# Side-chain swaps in a nanobody against a Rotaria NHL repeat protein

Target, an NHL repeat-containing protein from Rotaria: MFICDHNNKRVQRWLKNDTHGQTIIANISCWGLAMDKEGSLHVSDNEHRVTKWPSSQIVAGGHGQGPALNQLGQPVHLFVDEHKSVFVADALHNRVMQWPLGAKEGILVAGANEVDSTVDYLNSPTAVIVDHMGTIYVADYNNHRIVRWFNGSTSGHVIMAEQGVGIGIPQVPYPYDLAFDRQGNLYVTELLNSRIRMFPIDKISCVKRTCQKFVIS

Starting nanobody, numbered sequentially along the chain: QLQLQESGPGLVKPSETLSLTCTVSGGPILGILIIDSWIRQPPGKGLEWIGHINYSRITIYNPSLENRVTISVDTSKNQFSLKLSSVTAADTAVYYCARTEAESPSSPVTYYRGQGTLVTVSS

Co-folded model of the target and the binder:
């Protein structure tokens, strides 16, 4: 297991039953971690880049903080697909960028502003995951929602959002991490409620003990 | 070690504004995975969430209080603050500042709470 220890500027590896981690990358103010299929670790950091390890090669960003196609601003989480494309949640610039293998600049794949629609804008996206169909799922952190872009689509679709506010707390407060299980169910980590929620994609409703039912008090 | 400390007057007159400050030590005041909150416990009652503020200074407030509440951040003092206007005796409570944070997407969520400060609304 790999852990980003942001405050100590290191990435650690923890083996089963370890009482302490082994530092494998030092002097990095890391955020997100993703492993490719060949075992290379990809790390986003406060230098507004993604680096591949152990080579330390920059594979996305690395041209300062900014909105240009070769730049990133506060990259949080990332995803590496089977083709080694790097998808980055570029939080400061309210977008998700795809960096194909060997690319010198990214491609905007989520967060394009439509002139006539506010539903498709992101606000500080923190996580991105891509399924085997190429569908992009985004944790839209400051909008308290999960949005997906089908492969080839220019528009997002909200799949989890705040509905009716009985007590002022959003139903998906500050989603900041996403994962699929082996059955293709989407797991969402929520910062404010300190919980992990499961959302079955086209399957049975979530009933796990760690899932919270929406209750209007 | 992160610590939260409430400060402010313990006595506030009715119709005035309750003003409290939370000083954060041992960590930053702002960060993308940091949520700073105010909660209170009226005498003999359970905890009541007042509201919170994130690193973008986006606030969410309890609807029952939202037209009287302001939460703000002062980065130069490493503090966040609560203002509750037009107070009545019903606003007498122990007030706590709190933080929910993760150091990174892969880190566990940690919850911190101050020791609390009693604020009494009385003539």
């Amino acid at each position: 297991m790999f852990i980003c220890d942001h405050n100590n500027k290191r990435v650690q590896r923890w083996l089963k039953n370890d009482t302490h981690g082994q530092t494998i990358i030092a002097n990095i103010s890391c955020w997100g971690l993703a492993m490719d299929k060949e075992g290379s670790l990809h790390v986003s950091d406060n230098e507004h880049r993604v680096t591949k390890w152990p080579s330390s090669q920059i594979v996305a960003g690395g041209h300062g903080q900014g909105p240009a196609l070769n730049q990133l601003g506060q990259p949080v989480h990332l995803f590496v697909d089977e083709h080694k494309s790097v998808f980055v949640a570029d939080a400061l610039h309210n977008r998700v960028m795809q960096w194909p293998l060997g690319a010198k600049e990214g491609i905007l794949v989520a967060g394009a502003n439509e002139v006539d629609s506010t539903v498709d804008y992101l606000n500080s996206p923190t996580a991105v995951i891509v399924d085997h169909m190429g569908t992009i799922y985004v944790a839209d952190y400051n909008n308290h929602r999960i949005v997906r872009w089908f492969n080839g689509s220019t528009s997002g679709h909200v799949i989890m959002a705040e509905q009716g506010v009985g007590i002022g707390i959003p139903q998906v407060p500050y989603p900041y991490d996403l994962a699929f299980d082996r059955q293709g169910n989407l797991y969402v980590t929520e910062l404010l409620n300190s919980r992990i929620r499961m959302f079955p994609i086209d399957k049975i409703s979530c009933v796990k003990r760690t899932c919270q039912k929406f209750v209007i008090s | 070690q992160l610590q939260l400390q409430e400060s402010g007057p313990g006595l506030v007159k009715p119709s005035e504004t309750l003003s409290l400050t939370c000083t954060v030590s041992g960590g930053p005041i702002l960060g993308i995975l940091i949520i700073d909150s105010w909660i209170r416990q009226p005498p003999g009652k359970g905890l009541e969430w007042i509201g919170h503020i994130n690193y973008s200074r986006i606030t969410i407030y309890n609807p029952s209080l939202e037209n009287r509440v302001t939460i703000s951040v002062d980065t130069s003092k490493n503090q966040f603050s609560l203002k509750l206007s037009s107070v009545t005796a019903a606003d007498t409570a122990v007030y706590y500042c709190a933080r929910t944070e993760a150091e990174s997407p892969s880190s566990p969520v940690t919850y911190y709470r101050g020791q609390g400060t009693l604020v009494t609304v009385s003539s």

All structures and binding changes here come from computer prediction, not laboratory measurement.

## The CDR3 loop

Q: What does S104M/V109W do in the binder's CDR3?

A: Predicted binding is sharply reduced. Originally, S104 hydrogen-bonds to the target's C4 backbone and lies against W31, while V109 touches target Y176. The mutant cannot be placed reliably. Crowding is plausible, but either swap could be responsible.

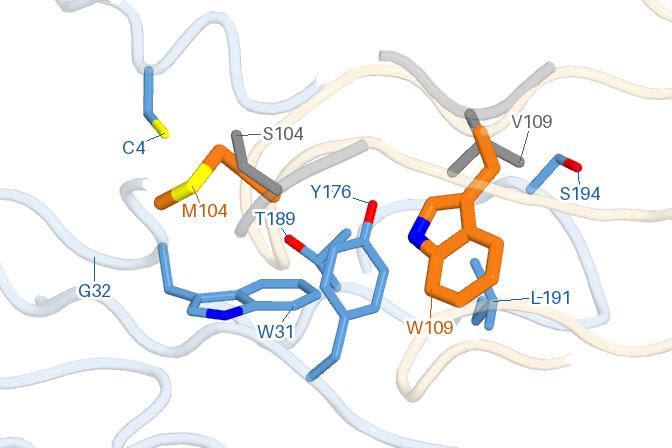
S104M/V109W overlaid on the earlier pose near target C4, W31 and Y176, with old side chains gray, new ones orange and target residues blue. The close-ups each come from a single predicted structure, whose polar contacts are dashed; the discussion ignores those that don't recur across predictions.

Q: How does E103V/S104N fare in the same loop?

A: Predicted affinity is far lower, and the binding geometry becomes uncertain. Valine removes a negative charge near target D5 but cannot make E103's hydrogen bond to target N7. That loss, or the larger side chain at 104, may outweigh any relief from repulsion.

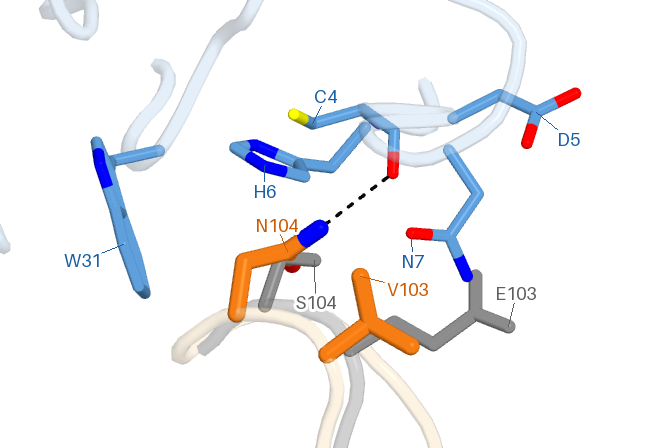
E103V/S104N beside target C4, D5, N7 and W31.

## Across the binding loops

Q: What follows from N54E/I58Q in CDR2?

A: Predicted binding is essentially unchanged, so the starting design stays. E54 still touches target Y174 but lacks asparagine's hydrogen bond to N142, and Q58 only grazes N142, where isoleucine rested. Binder I32 also loses its backbone bond to target Y141. These losses do not explain the even result.

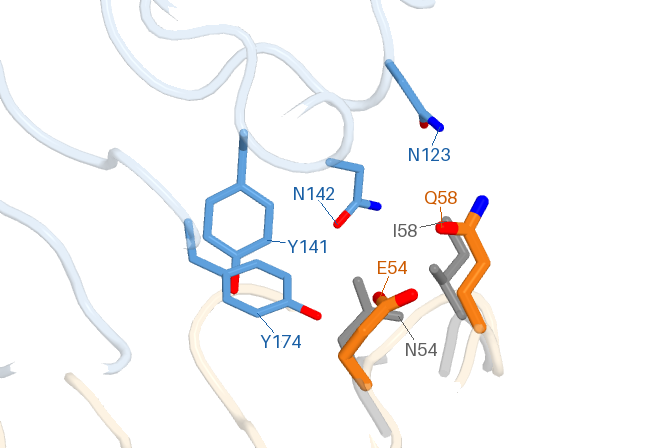
N54E/I58Q with target N123, Y141, N142 and Y174.

Q: What about adding hydroxyl groups to CDR3 with P105S/V109T?

A: Predicted affinity is about the same, and neither swap is kept. S105 retains proline's contacts with target V76 and H77 and hydrogen-bonds to the W31 backbone. T109 keeps target Y176, reaches L191 and bonds to S194. Binder S104 loses its bond to target C4. New hydrogen bonds may gain little when they replace bonds to water.

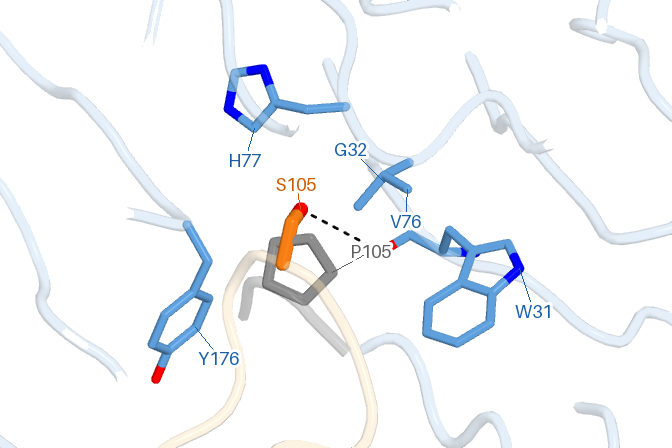
P105S among target W31, V76 and H77.

Q: How does I60S/A102W, spanning CDR2 and CDR3, compare?

A: The calculation strongly disfavors it and finds no dependable arrangement. I60 lies against target H144 and P170, and A102 against Y176. Serine may offer too little surface at the first site, or tryptophan too much bulk at the second.

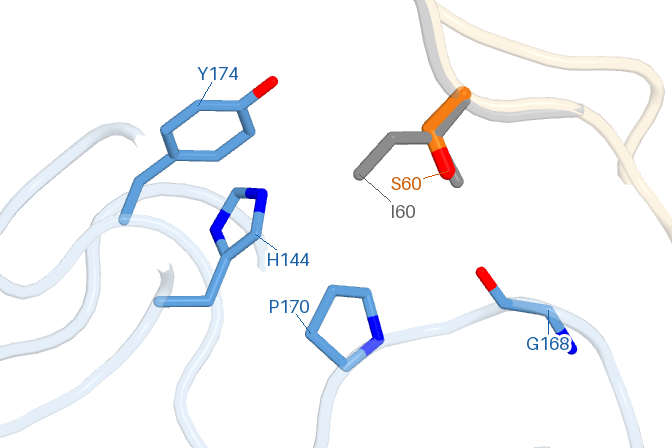
I60S overlaid on the earlier pose near target H144 and P170.

Q: What happens with I32S/T100M, in CDR1 and CDR3?

A: Predicted binding is greatly reduced, leaving the mutant's placement unclear. I32 covers target W31 and T126, a nonpolar contact that serine would probably make poorly. Methionine might also fit badly where T100 meets target L191 and L192.

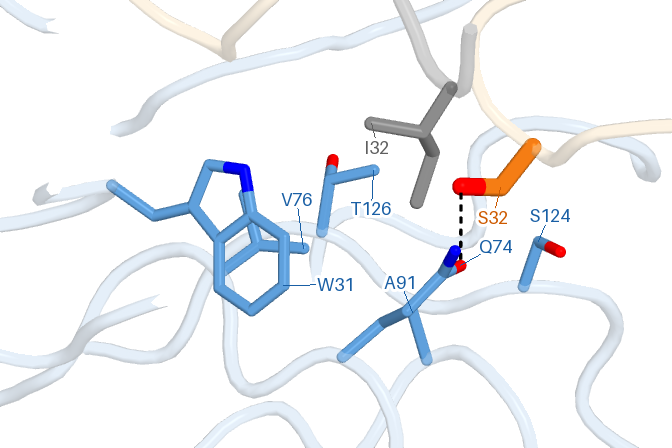
I32S with target W31, Q74 and T126.

## CDR2 around position 60

Q: What is the effect of I60Y/V109I, in CDR2 and CDR3?

A: Predicted binding is improved, making this the best design so far. Y60 keeps isoleucine's contacts with target H144 and P170 and adds a hydrogen bond to H144. I109 extends beyond target Y176 to L191 and S194, although binder I58 loosens from target N142. Either swap could supply the gain.

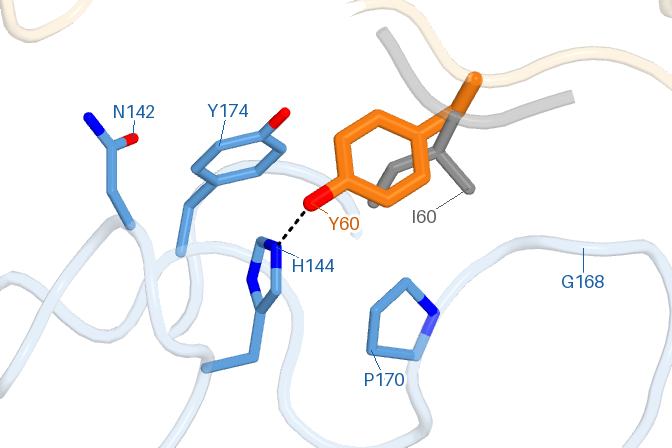
I60Y beside target N142, H144 and P170.

Q: Building on that design, what does H52N/Y60W do in CDR2?

A: Predicted affinity is much lower, and no trustworthy complex emerges. Both swaps replace a ring that combines close contact with a hydrogen bond: H52 at target Y174, and Y60 at target H144. Disturbing either pairing could account for the drop.

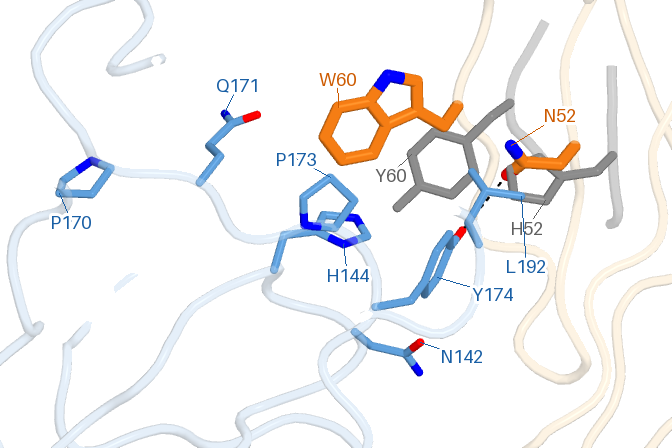
H52N/Y60W with target H144, P170 and Y174.

Q: And Y60W/P105D, where the second swap is in CDR3?

A: It is heavily disfavored by the calculation. W60 still bonds to target H144 but loses P170. D105 bonds to the backbone of target W31 and L33, giving up proline's snug contact with W31 and V76. The binder's own L33 also leaves target W31. Putting a charge in this largely nonpolar spot may be costly, though tryptophan could share the blame.

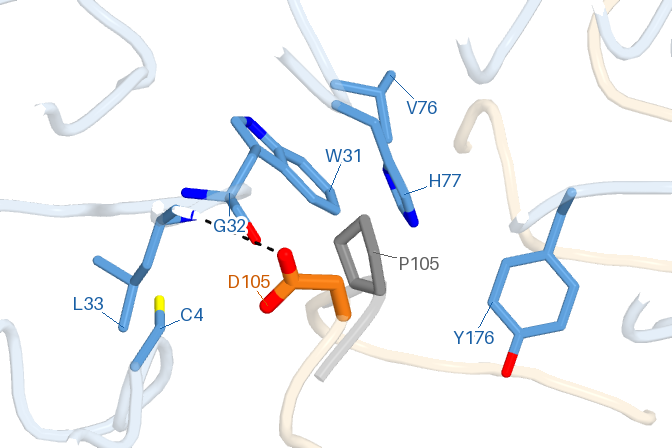
P105D near target W31, L33, V76 and H77.

Q: How does Y60R/S106Y, in the same two loops, turn out?

A: Predicted binding is severely reduced, with no reliable structure to inspect. Arginine replaces the aromatic ring at target H144, while a bulky tyrosine replaces the serine bonded to the target's C4 backbone. Either may be a poor match in shape.

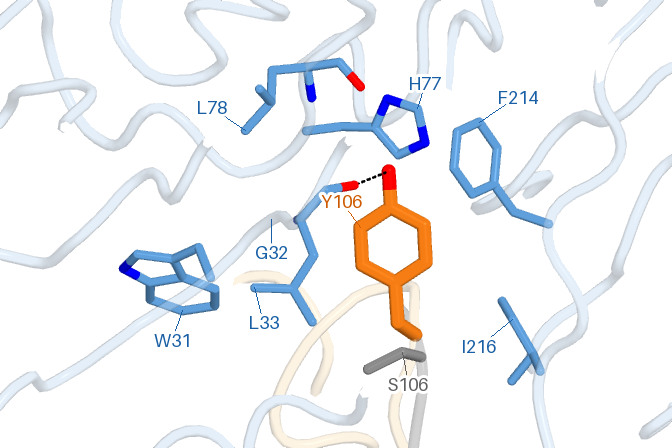
S106Y near target W31, H77 and F214.

## CDR2 and the far side of CDR3

Q: What comes of I58R in CDR2 with I109G in CDR3?

A: Predicted affinity is higher, and I58R/I109G joins the best design so far. Where I58 only brushed target N142, R58 hydrogen-bonds to its backbone, probably helped by arginine's reach. G109 gives up side-chain contacts with target Y176, L191 and S194, but its backbone and that of binder S107 now bond to Y176. The contributions cannot be separated.

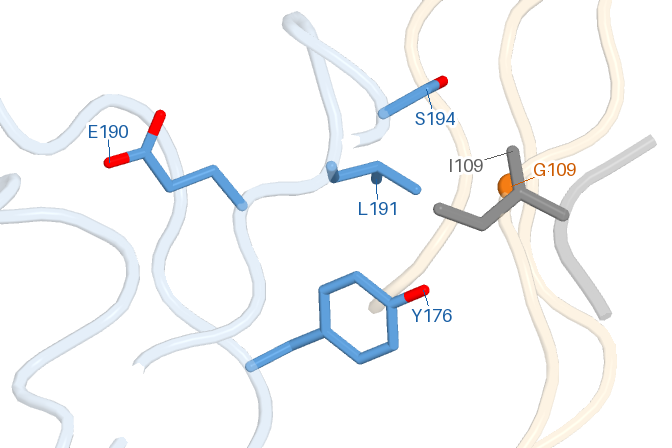
I109G with target Y176, L191 and S194.

Q: From there, what does Y55H/G109V do in these loops?

A: The calculation favors it, so both swaps carry forward. H55 preserves tyrosine's hydrogen bond to target S124 and contact with Y141, and also touches N142. V109 trades glycine's backbone bond for nonpolar contact with target Y176 and L191. A closer fit at either site may outweigh the loss of binder I32's backbone bond to target Y141.

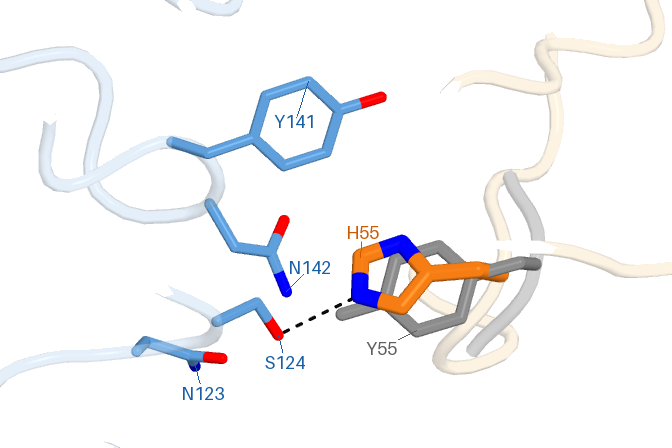
Y55H among target S124, Y141 and N142.

Q: How does R58S/V109I compare with the best design so far?

A: Predicted binding is reduced. The short S58 scarcely reaches target N142 and loses the backbone bond. I109 touches the same target residues as valine, which points toward position 58, but binder S107 also loses its bond to target Y176.

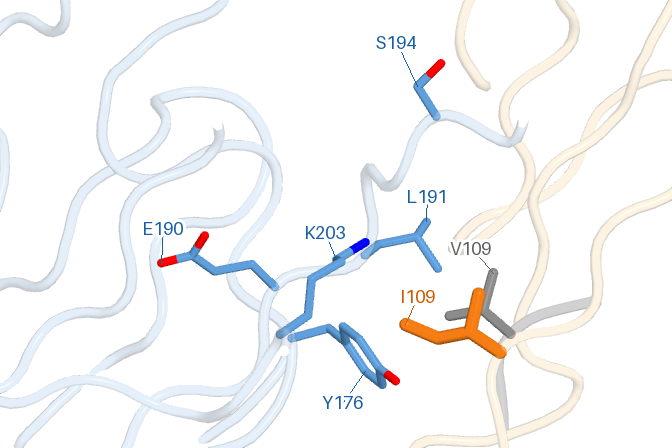
V109I beside target Y176 and L191.

Q: What is the result of S104Q/V109Y, both in CDR3?

A: Predicted affinity is far lower. Q104 keeps serine's contacts with target C4 and W31 and adds a bond to the C4 backbone. Y109 bonds to target S194 but leaves Y176 and L191. That lost nonpolar contact may matter, although every mutant enlarging S104 has also fared badly.

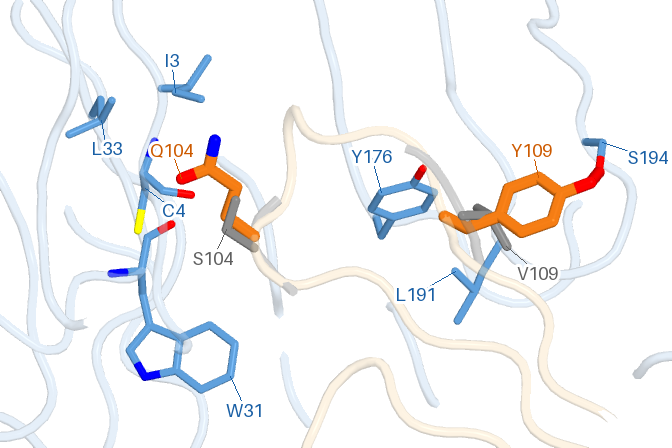
S104Q/V109Y with target C4, W31, Y176 and S194.

## The target's tyrosines

Q: What does L33V/A102L do in the binder's CDR1 and CDR3?

A: Predicted binding is reduced. Binder V33 gains target W31 but loses leucine's contact with Y176 and backbone bond to Y141. Neighboring I32 takes up that bond while leaving target W31 and T126. L102 touches target Y176 just as alanine does, so the rearranged CDR1 may be the cost.

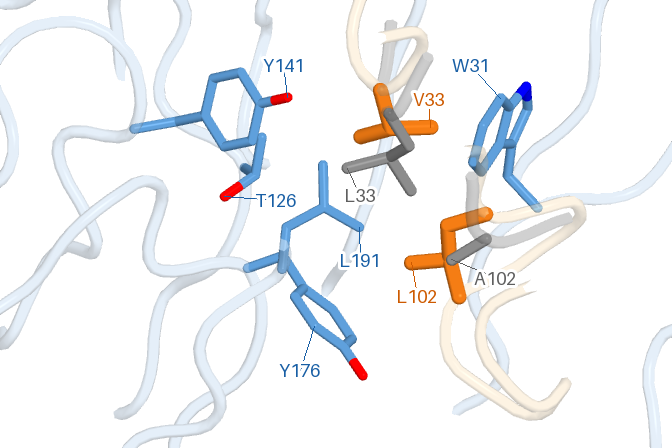
L33V/A102L near target W31, Y141 and Y176.

Q: How does H52Y/Y111Q, in CDR2 and CDR3, fare?

A: It is disfavored by the calculation. Y52 lies against target Y174 and L192 but lacks histidine's hydrogen bond to Y174. Position 111 goes from no lasting contact to skimming target S194, making the missing bond the likelier explanation.

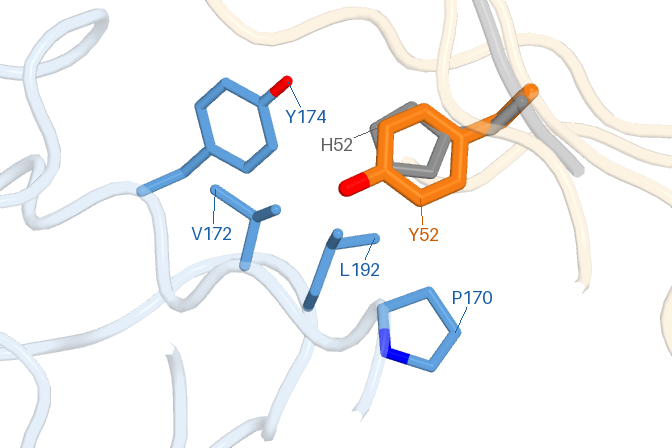
H52Y beside target Y174 and L192.

## The whole interface

The best design overall carries Y55H/I58R/I60Y, with position 109 back at valine. Its predicted binding is greatly improved over the start.

Its sequence: QLQLQESGPGLVKPSETLSLTCTVSGGPILGILIIDSWIRQPPGKGLEWIGHINHSRRTYYNPSLENRVTISVDTSKNQFSLKLSSVTAADTAVYYCARTEAESPSSPVTYYRGQGTLVTVSS

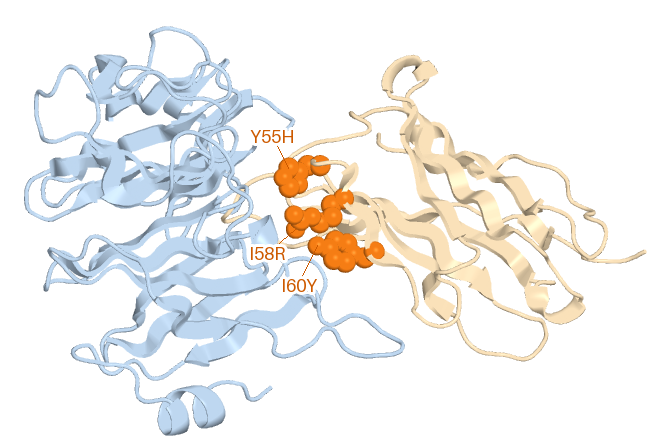
The final complex, with the target pale blue, the binder pale orange and Y55H/I58R/I60Y as orange spheres.

In CDR2, the predictions favor side chains that hydrogen-bond, often through a ring that also lies against the target. Binder H52 pairs with target Y174, H55 with S124, and Y60 with H144. Binder N54, S56 and the long R58 all bond to target N142.

In CDR1 and CDR3, they mostly favor nonpolar contact and compact shapes. Binder I32 and P105 cover target W31, while binder L33, I35, T100, A102 and V109 spread over the target's Y141, Y174, Y176 and L191. Small residues appear preferred at binder positions 102, 104 and 106, and position 109 accommodates several small or branched ones.

The predictions argue against enlarging those small residues, placing an aromatic ring at 109 or a charge at 105, trimming I32 or L33, putting serine, tryptophan or arginine at 60, or giving up the hydrogen bonds of H52 and R58. Because every mutant combines two swaps, these preferences for individual positions remain inferences.